# Binding the helical face of a Bacteroidales PIN domain

A phenylalanine sits on one face of the target, a PIN domain-containing protein from Bacteroidales, between acidic side chains and a hydrophobic patch. Here a 68-residue minibinder is mutated against that face. All structures and binding outcomes are computed, not measured.

Target sequence: MEIIVNDTNIFIDLHSIGLLDCLCELPYEIRTVDFVMAEISEPRQRGEMERLAAAGKIKVESFTPEELMEIVDEHSAVSGNLSIPDCSVCYYARKHGITLLTGDRQLRKYAEAEKLTVRGILFVFDELVAYSVVSSEVAAAKLKELYSINVRLPKSEIQRRIDLWDKAE

Starting binder: MKKEEKKEERKEKIIKMLEKLIEKAKEMDGARRDIVKHFIRYIIFAMETGNLDIAEEVVRWLMKKIED

Binder helix 2 makes most of the contacts. Its Phe39 and Tyr42 both touch that phenylalanine, target Phe35, while helix 3 lies along target Pro65, Leu68 and Met69. Each mutant is made from, and compared with, the parent sequence, meaning the best design so far.

## The aromatic face of helix 2 and its neighbors

Is Y42V predicted to be a gain-of-affinity mutation? No, it reduces computed affinity. Binder Tyr42 rests against target Asp34 and Phe35 and hydrogen-bonds to the backbone of target Phe63. With valine, the binder cannot be placed reliably. A short, branched side chain probably cannot span the same surface, and it has no hydroxyl to offer.

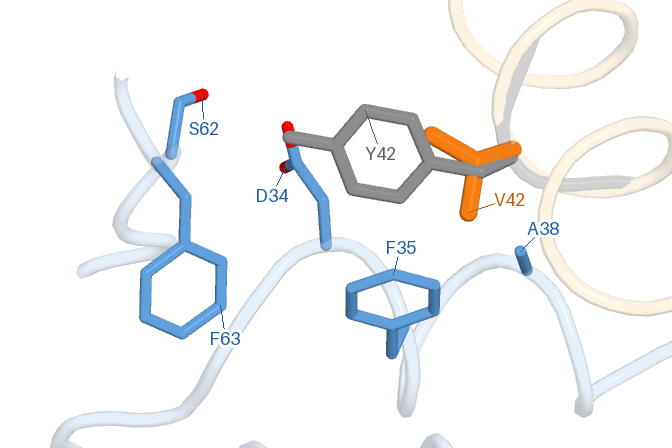
Y42V is overlaid on the parent's pose, with the old side chain gray, the new one orange, and target residues including Asp34, Phe35 and Phe63 blue. In every panel, a dashed line is a polar contact in that particular model; the description keeps to bonds found in a majority of the models.

Does H38Y+T49P+W61F reduce the binder's predicted affinity? Yes, sharply. In the parent, His38 lies against target Ile84 and Pro85, Trp61 covers target Met69, and Thr49 has no lasting contact. The mutant's position is uncertain. Proline may disturb the end of helix 2, and phenylalanine offers less surface than tryptophan, but the effects cannot be separated.

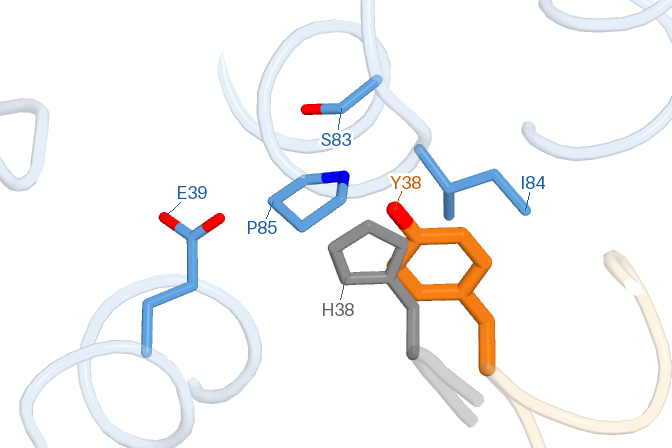
H38Y is shown beside target Glu39, Ile84 and Pro85.

Is F39N+F45Y+E57A worth synthesizing for tighter binding? No, it is expected to bind far worse. Binder Phe39 nestles among target Phe35, Leu68, Val72 and Ile84. Binder Phe45 meets target Asp34, Met37, Ala38 and Arg46, and binder Glu57 touches target Pro65. No dependable complex emerges for the mutant. A polar asparagine in the hydrophobic pocket is a plausible cause, though it is not tested alone.

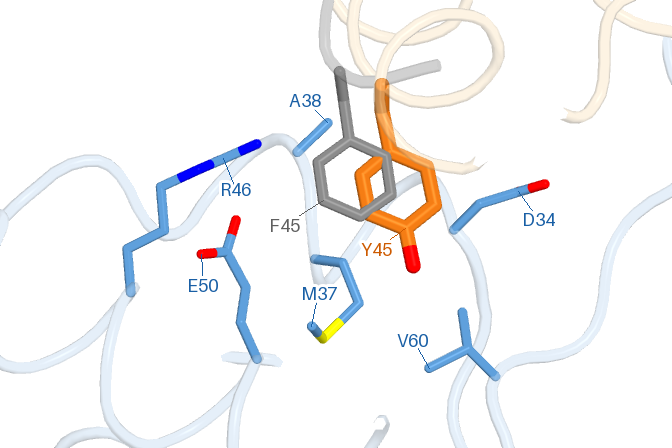
F45Y is shown with target Asp34, Met37, Ala38 and Arg46.

Is F39Y+E57D+K65E an improvement over the parent sequence? No, it is a large predicted step backward, with no clear binding arrangement. Tyrosine brings a hydroxyl to binder Phe39's nonpolar pocket, aspartate shortens the side chain touching target Pro65, and glutamate reverses a charge that only grazes target Val72. Burying an unpaired hydroxyl is usually costly and may contribute.

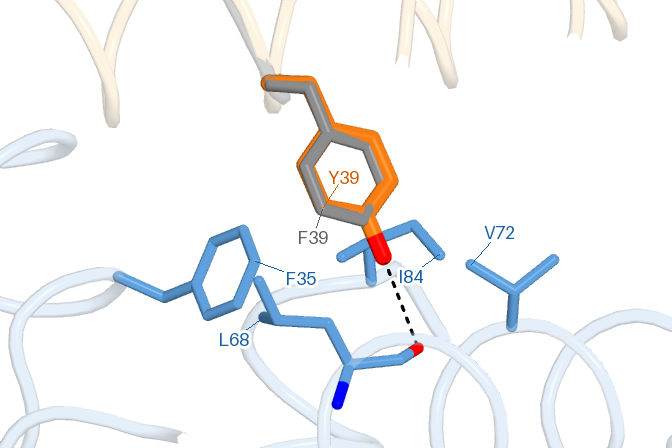
F39Y is shown among target Phe35, Leu68, Val72 and Ile84.

Does H38Y+Y42L+V58W retain less modelled affinity than the parent sequence? Yes, much less, and its contacts cannot be assigned. Leucine lacks the ring and hydroxyl of binder Tyr42, while larger side chains replace those facing target Ile84, Pro85 and Leu68. The combination may leave a gap in one place and crowding in others.

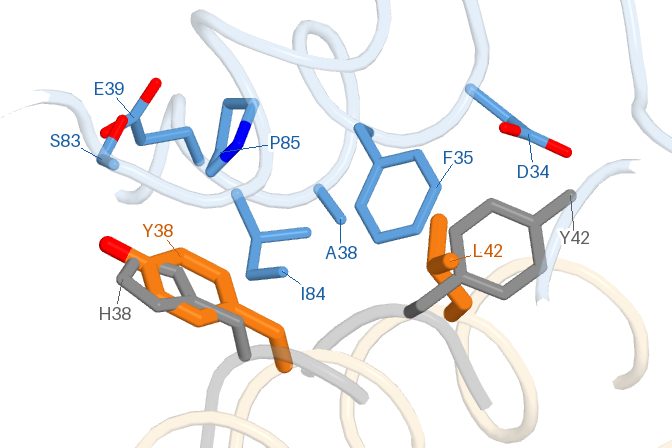
Y42L and H38Y are shown with target Asp34, Phe35, Ile84 and Pro85.

Does F45W bring a predicted gain in affinity? No, computed affinity falls. Binder Phe45 fits against target Met37, Ala38 and their charged neighbors, whereas the tryptophan mutant finds no convincing fit. Being aromatic is apparently not enough here, and the double ring may be too large.

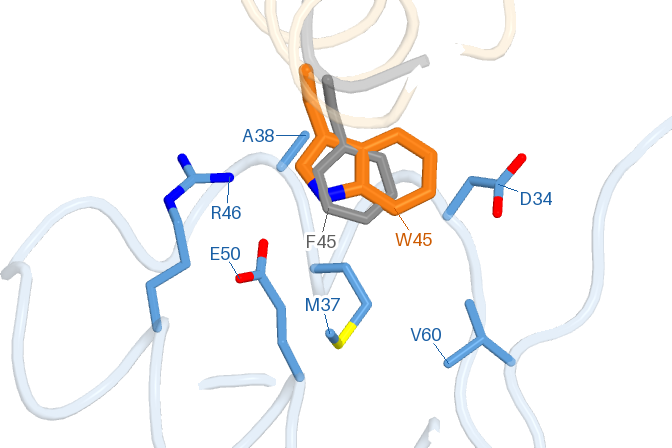
F45W is shown near target Met37, Ala38, Arg46 and Val60.

Does F39T+R41V+Y42Q lower the expected affinity? Yes, by a wide margin, leaving the binder's placement unresolved. Binder Arg41 only brushes target Ala38, but the other two mutations remove both rings that contact target Phe35. Losing that nonpolar surface is the likeliest explanation, although no single mutation can be blamed.

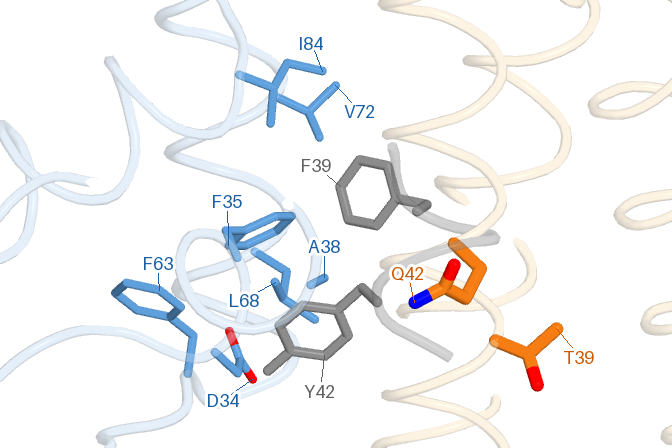
Y42Q and F39T are shown with target Asp34, Phe35, Leu68 and Val72.

Is H38D worth making if the goal is tighter binding? Yes, it is predicted to bind better, and it becomes the parent sequence. Like the histidine, binder Asp38 sits against target Ile84 and Pro85. It also lies near the negative target Glu39, which should repel it, so these contacts do not explain the gain. One possibility is that aspartate suits the start of the target helix at Ile84, since helix starts expose backbone NH groups.

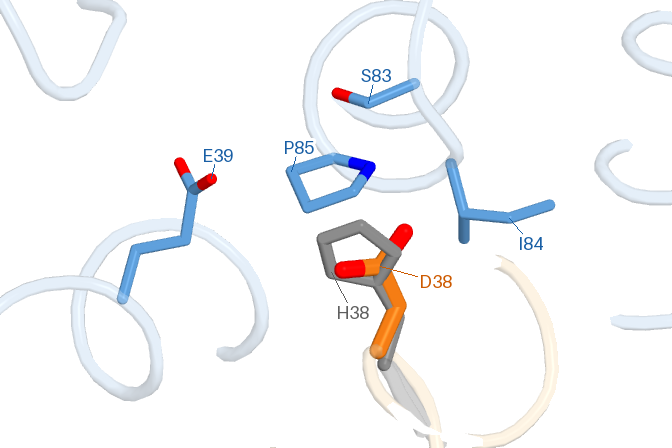
H38D is shown beside target Glu39, Ser83, Ile84 and Pro85.

Does Y42G+F45Y+K65P improve on the parent sequence? No, predicted binding is far weaker, and no trustworthy pose remains. Glycine removes the ring lying on target Asp34 and Phe35, tyrosine adds a hydroxyl to the ring beside target Met37, and proline replaces a lysine that skims target Met69. Glycine and proline both tend to destabilize helices, so the fold may suffer too.

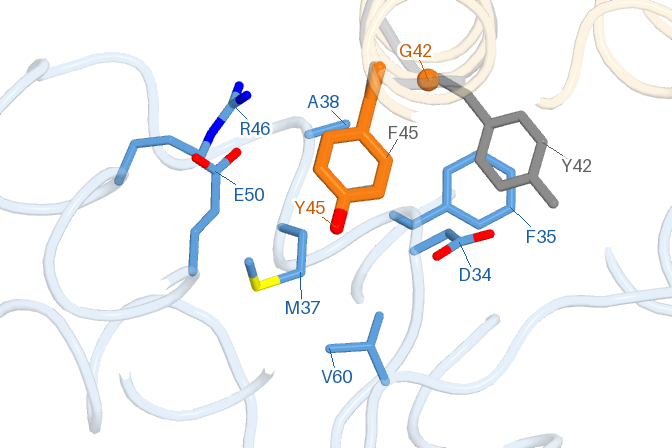
F45Y and Y42G are overlaid on the parent's pose near target Asp34, Phe35, Met37 and Arg46.

Does F45Q+V58I hold less predicted affinity than the parent sequence? Yes, far less, with no well-defined complex. Glutamine replaces the flat surface against target Met37 and Ala38 with a flexible polar chain, and isoleucine adds bulk at target Leu68. The lost ring seems the larger disturbance, but neither mutation is isolated.

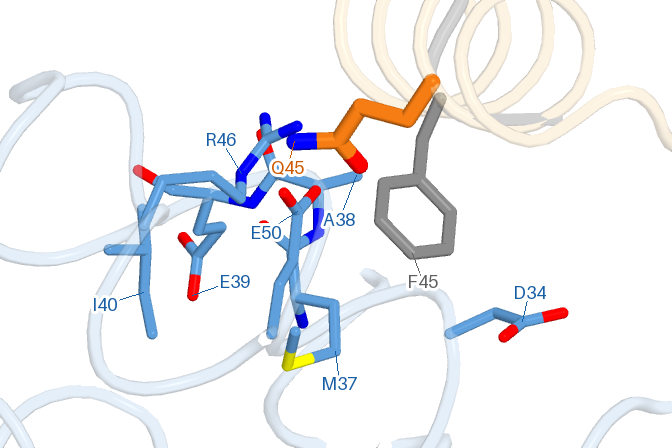
F45Q is overlaid on the parent's pose beside target Met37, Ala38 and Arg46.

## The two ends of the helix 2 contact

Is I35H a gain-of-affinity mutation in the model? No, predicted affinity drops. Binder Ile35 leans on target His75 and Ile84. Histidine keeps both contacts and adds a hydrogen bond to target His75, while binder Trp61 picks up target Pro65 and Leu68. The added contacts do not account for the loss. Perhaps the new bond fails to repay the cost of pulling a polar ring out of water.

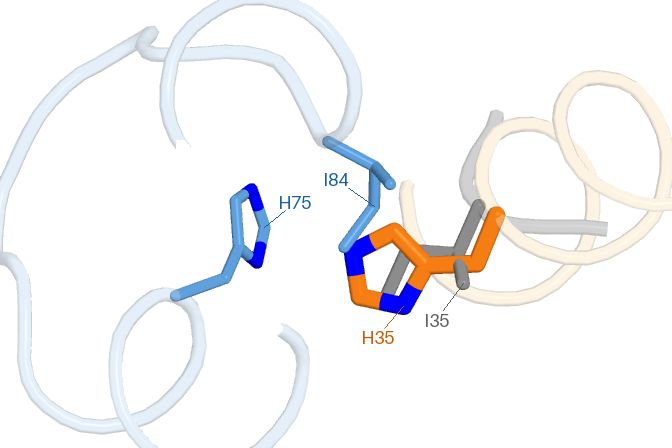
I35H is shown with target His75 and Ile84.

Does I22Y+F45W reduce computed affinity? Yes, it does. Binder position 22, in helix 1, makes no sustained target contact before or after. Binder Trp45 keeps target Asp34, Met37 and Ala38 but trades Arg46 for Val60, and binder Tyr42 gains a hydrogen bond to target Asp34. Since F45W also loses on its own, the larger ring probably suits this surface less well.

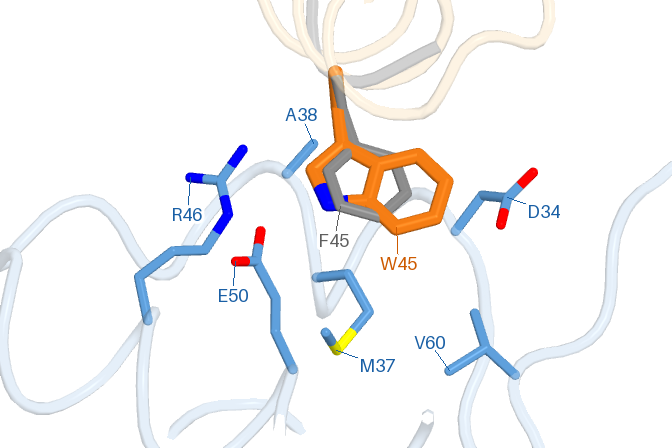
F45W is shown among target Asp34, Met37, Arg46 and Val60.

## Helix 3 and the rim of the interface

Is I15E+A31K+I54K worth synthesizing for tighter binding? Yes, modelled binding improves, and all three mutations join H38D in the parent sequence. Binder Lys31 reaches target His75, which alanine does not. Binder Lys54 exchanges isoleucine's glancing contact with target Ser62 for a hydrogen bond to the target Phe63 backbone. Binder position 15 still has no regular partner on the target.

Elsewhere, binder Tyr42 gains a hydrogen bond to target Asp34, and binder Trp61 meets target Leu68. Long side chains with polar tips plausibly suit the rim, although each mutation's share is unknown.

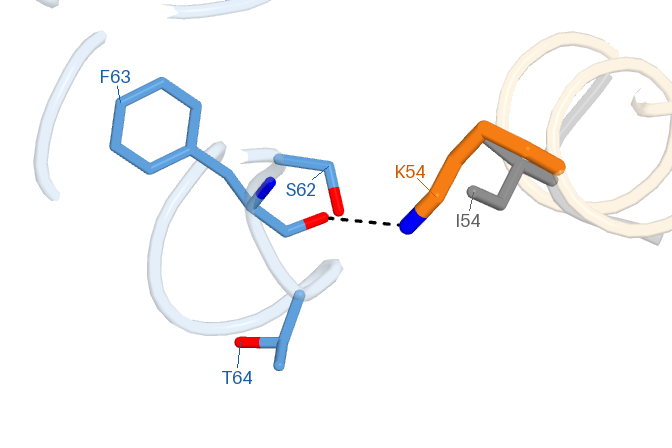
I54K is shown beside target Ser62, Phe63 and Thr64.

Is E48T+K54P+E57L an improvement over the parent sequence? No, it is a major setback in predicted binding, and the binder has no settled position. Threonine cannot make binder Glu48's salt bridge with target Arg46. Proline gives up the lysine's bond to target Phe63 and may distort helix 3, while leucine alters the contact with target Pro65. Any of these could contribute.

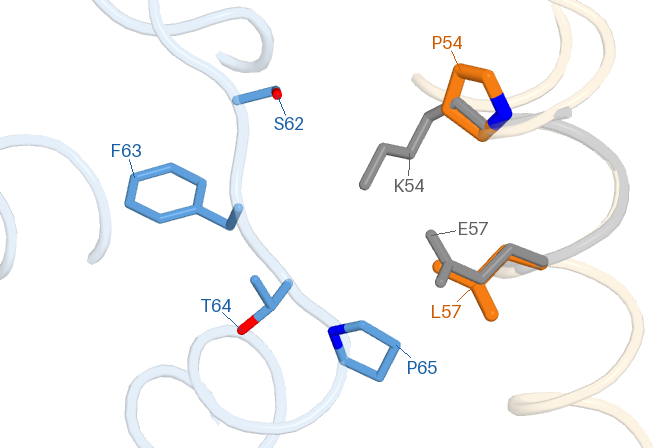
E57L and K54P are overlaid on the parent's pose near target Ser62, Phe63 and Pro65.

Does A46H+K65L retain less predicted affinity than the parent sequence? No, it holds much more, and both mutations are carried forward. Binder Ala46 has no persistent contact, whereas His46 presses against target Asp34 and hydrogen-bonds to it. Binder Leu65 keeps the lysine's contact with target Met69, and binder Trp61 adds target Pro65. Another partner for the aspartate and a nonpolar match for the methionine may both help, but they are only tested together.

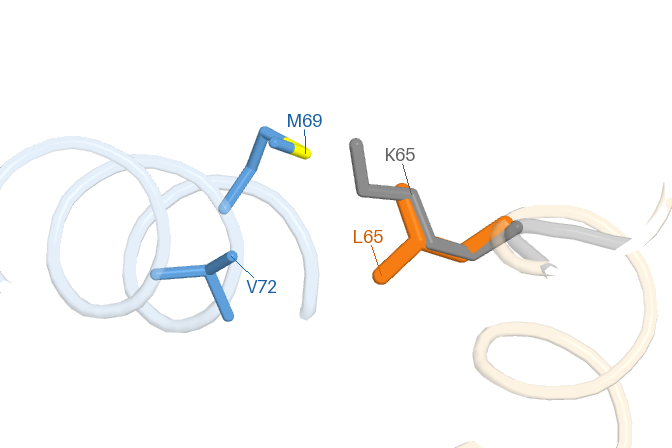
K65L is shown with target Met69 and Val72.

Is L52M predicted to gain affinity? No, computed affinity is about the same, so the parent sequence stays. Neither leucine nor methionine at this helix 3 position engages the target consistently, which probably explains why the swap matters little.

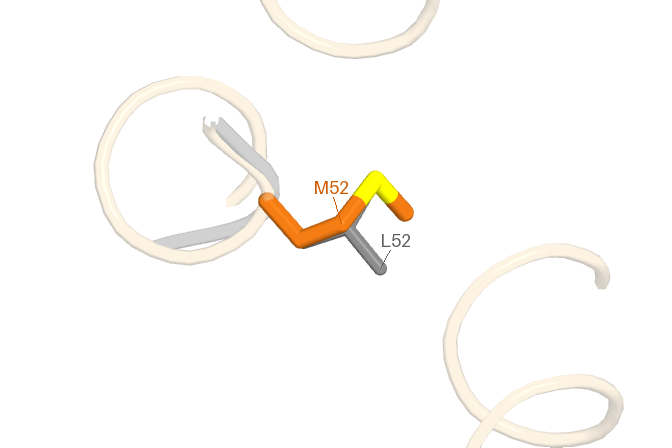
L52M is shown with no target residue close enough to draw.

## The whole interface

The best design carries I15E+A31K+H38D+A46H+I54K+K65L and is predicted to bind far better than the start, with a confidently modelled interface.

Final binder: MKKEEKKEERKEKIEKMLEKLIEKAKEMDGKRRDIVKDFIRYIIFHMETGNLDKAEEVVRWLMKLIED

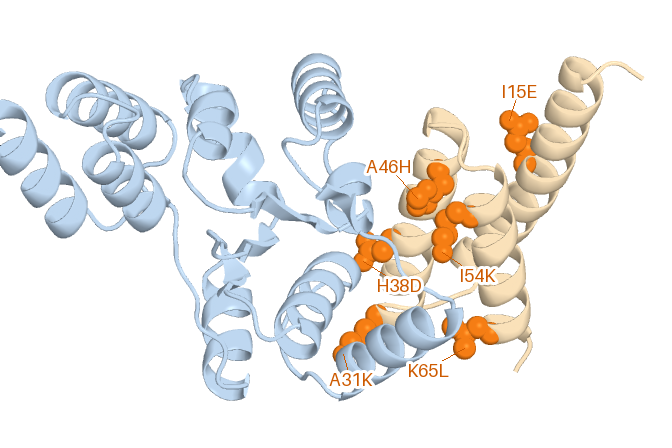
The final complex shows the target in pale blue, the binder in pale orange, and side chains that differ from the start as orange spheres.

The predictions favor an aromatic core on binder helix 2. Binder Phe39 fills the pocket of target Phe35, Leu68, Val72 and Ile84, binder Tyr42 spans target Asp34 and Phe35, and binder Phe45 covers target Met37, Ala38 and Arg46. Nonpolar side chains extend this core, with binder Ile35 on target His75 and Ile84, and binder Val58, Trp61 and Leu65 along the target helix bearing Leu68 and Met69.

Around the core, they favor polar groups with specific partners. Binder Tyr42 and His46 both hydrogen-bond to target Asp34, and binder Glu48 pairs with target Arg46. In the final model, the target backbone also forms hydrogen bonds: at His75 and Val78 with binder Lys31, at Ile84 with binder Asp38, and at Phe63 with binder Lys54.

On the binder, the predictions argue against valine at 42, tryptophan at 45 and histidine at 35. Replacing binder Phe39 or putting proline or glycine into the helices also looks unfavorable, though that evidence comes only from combined mutations.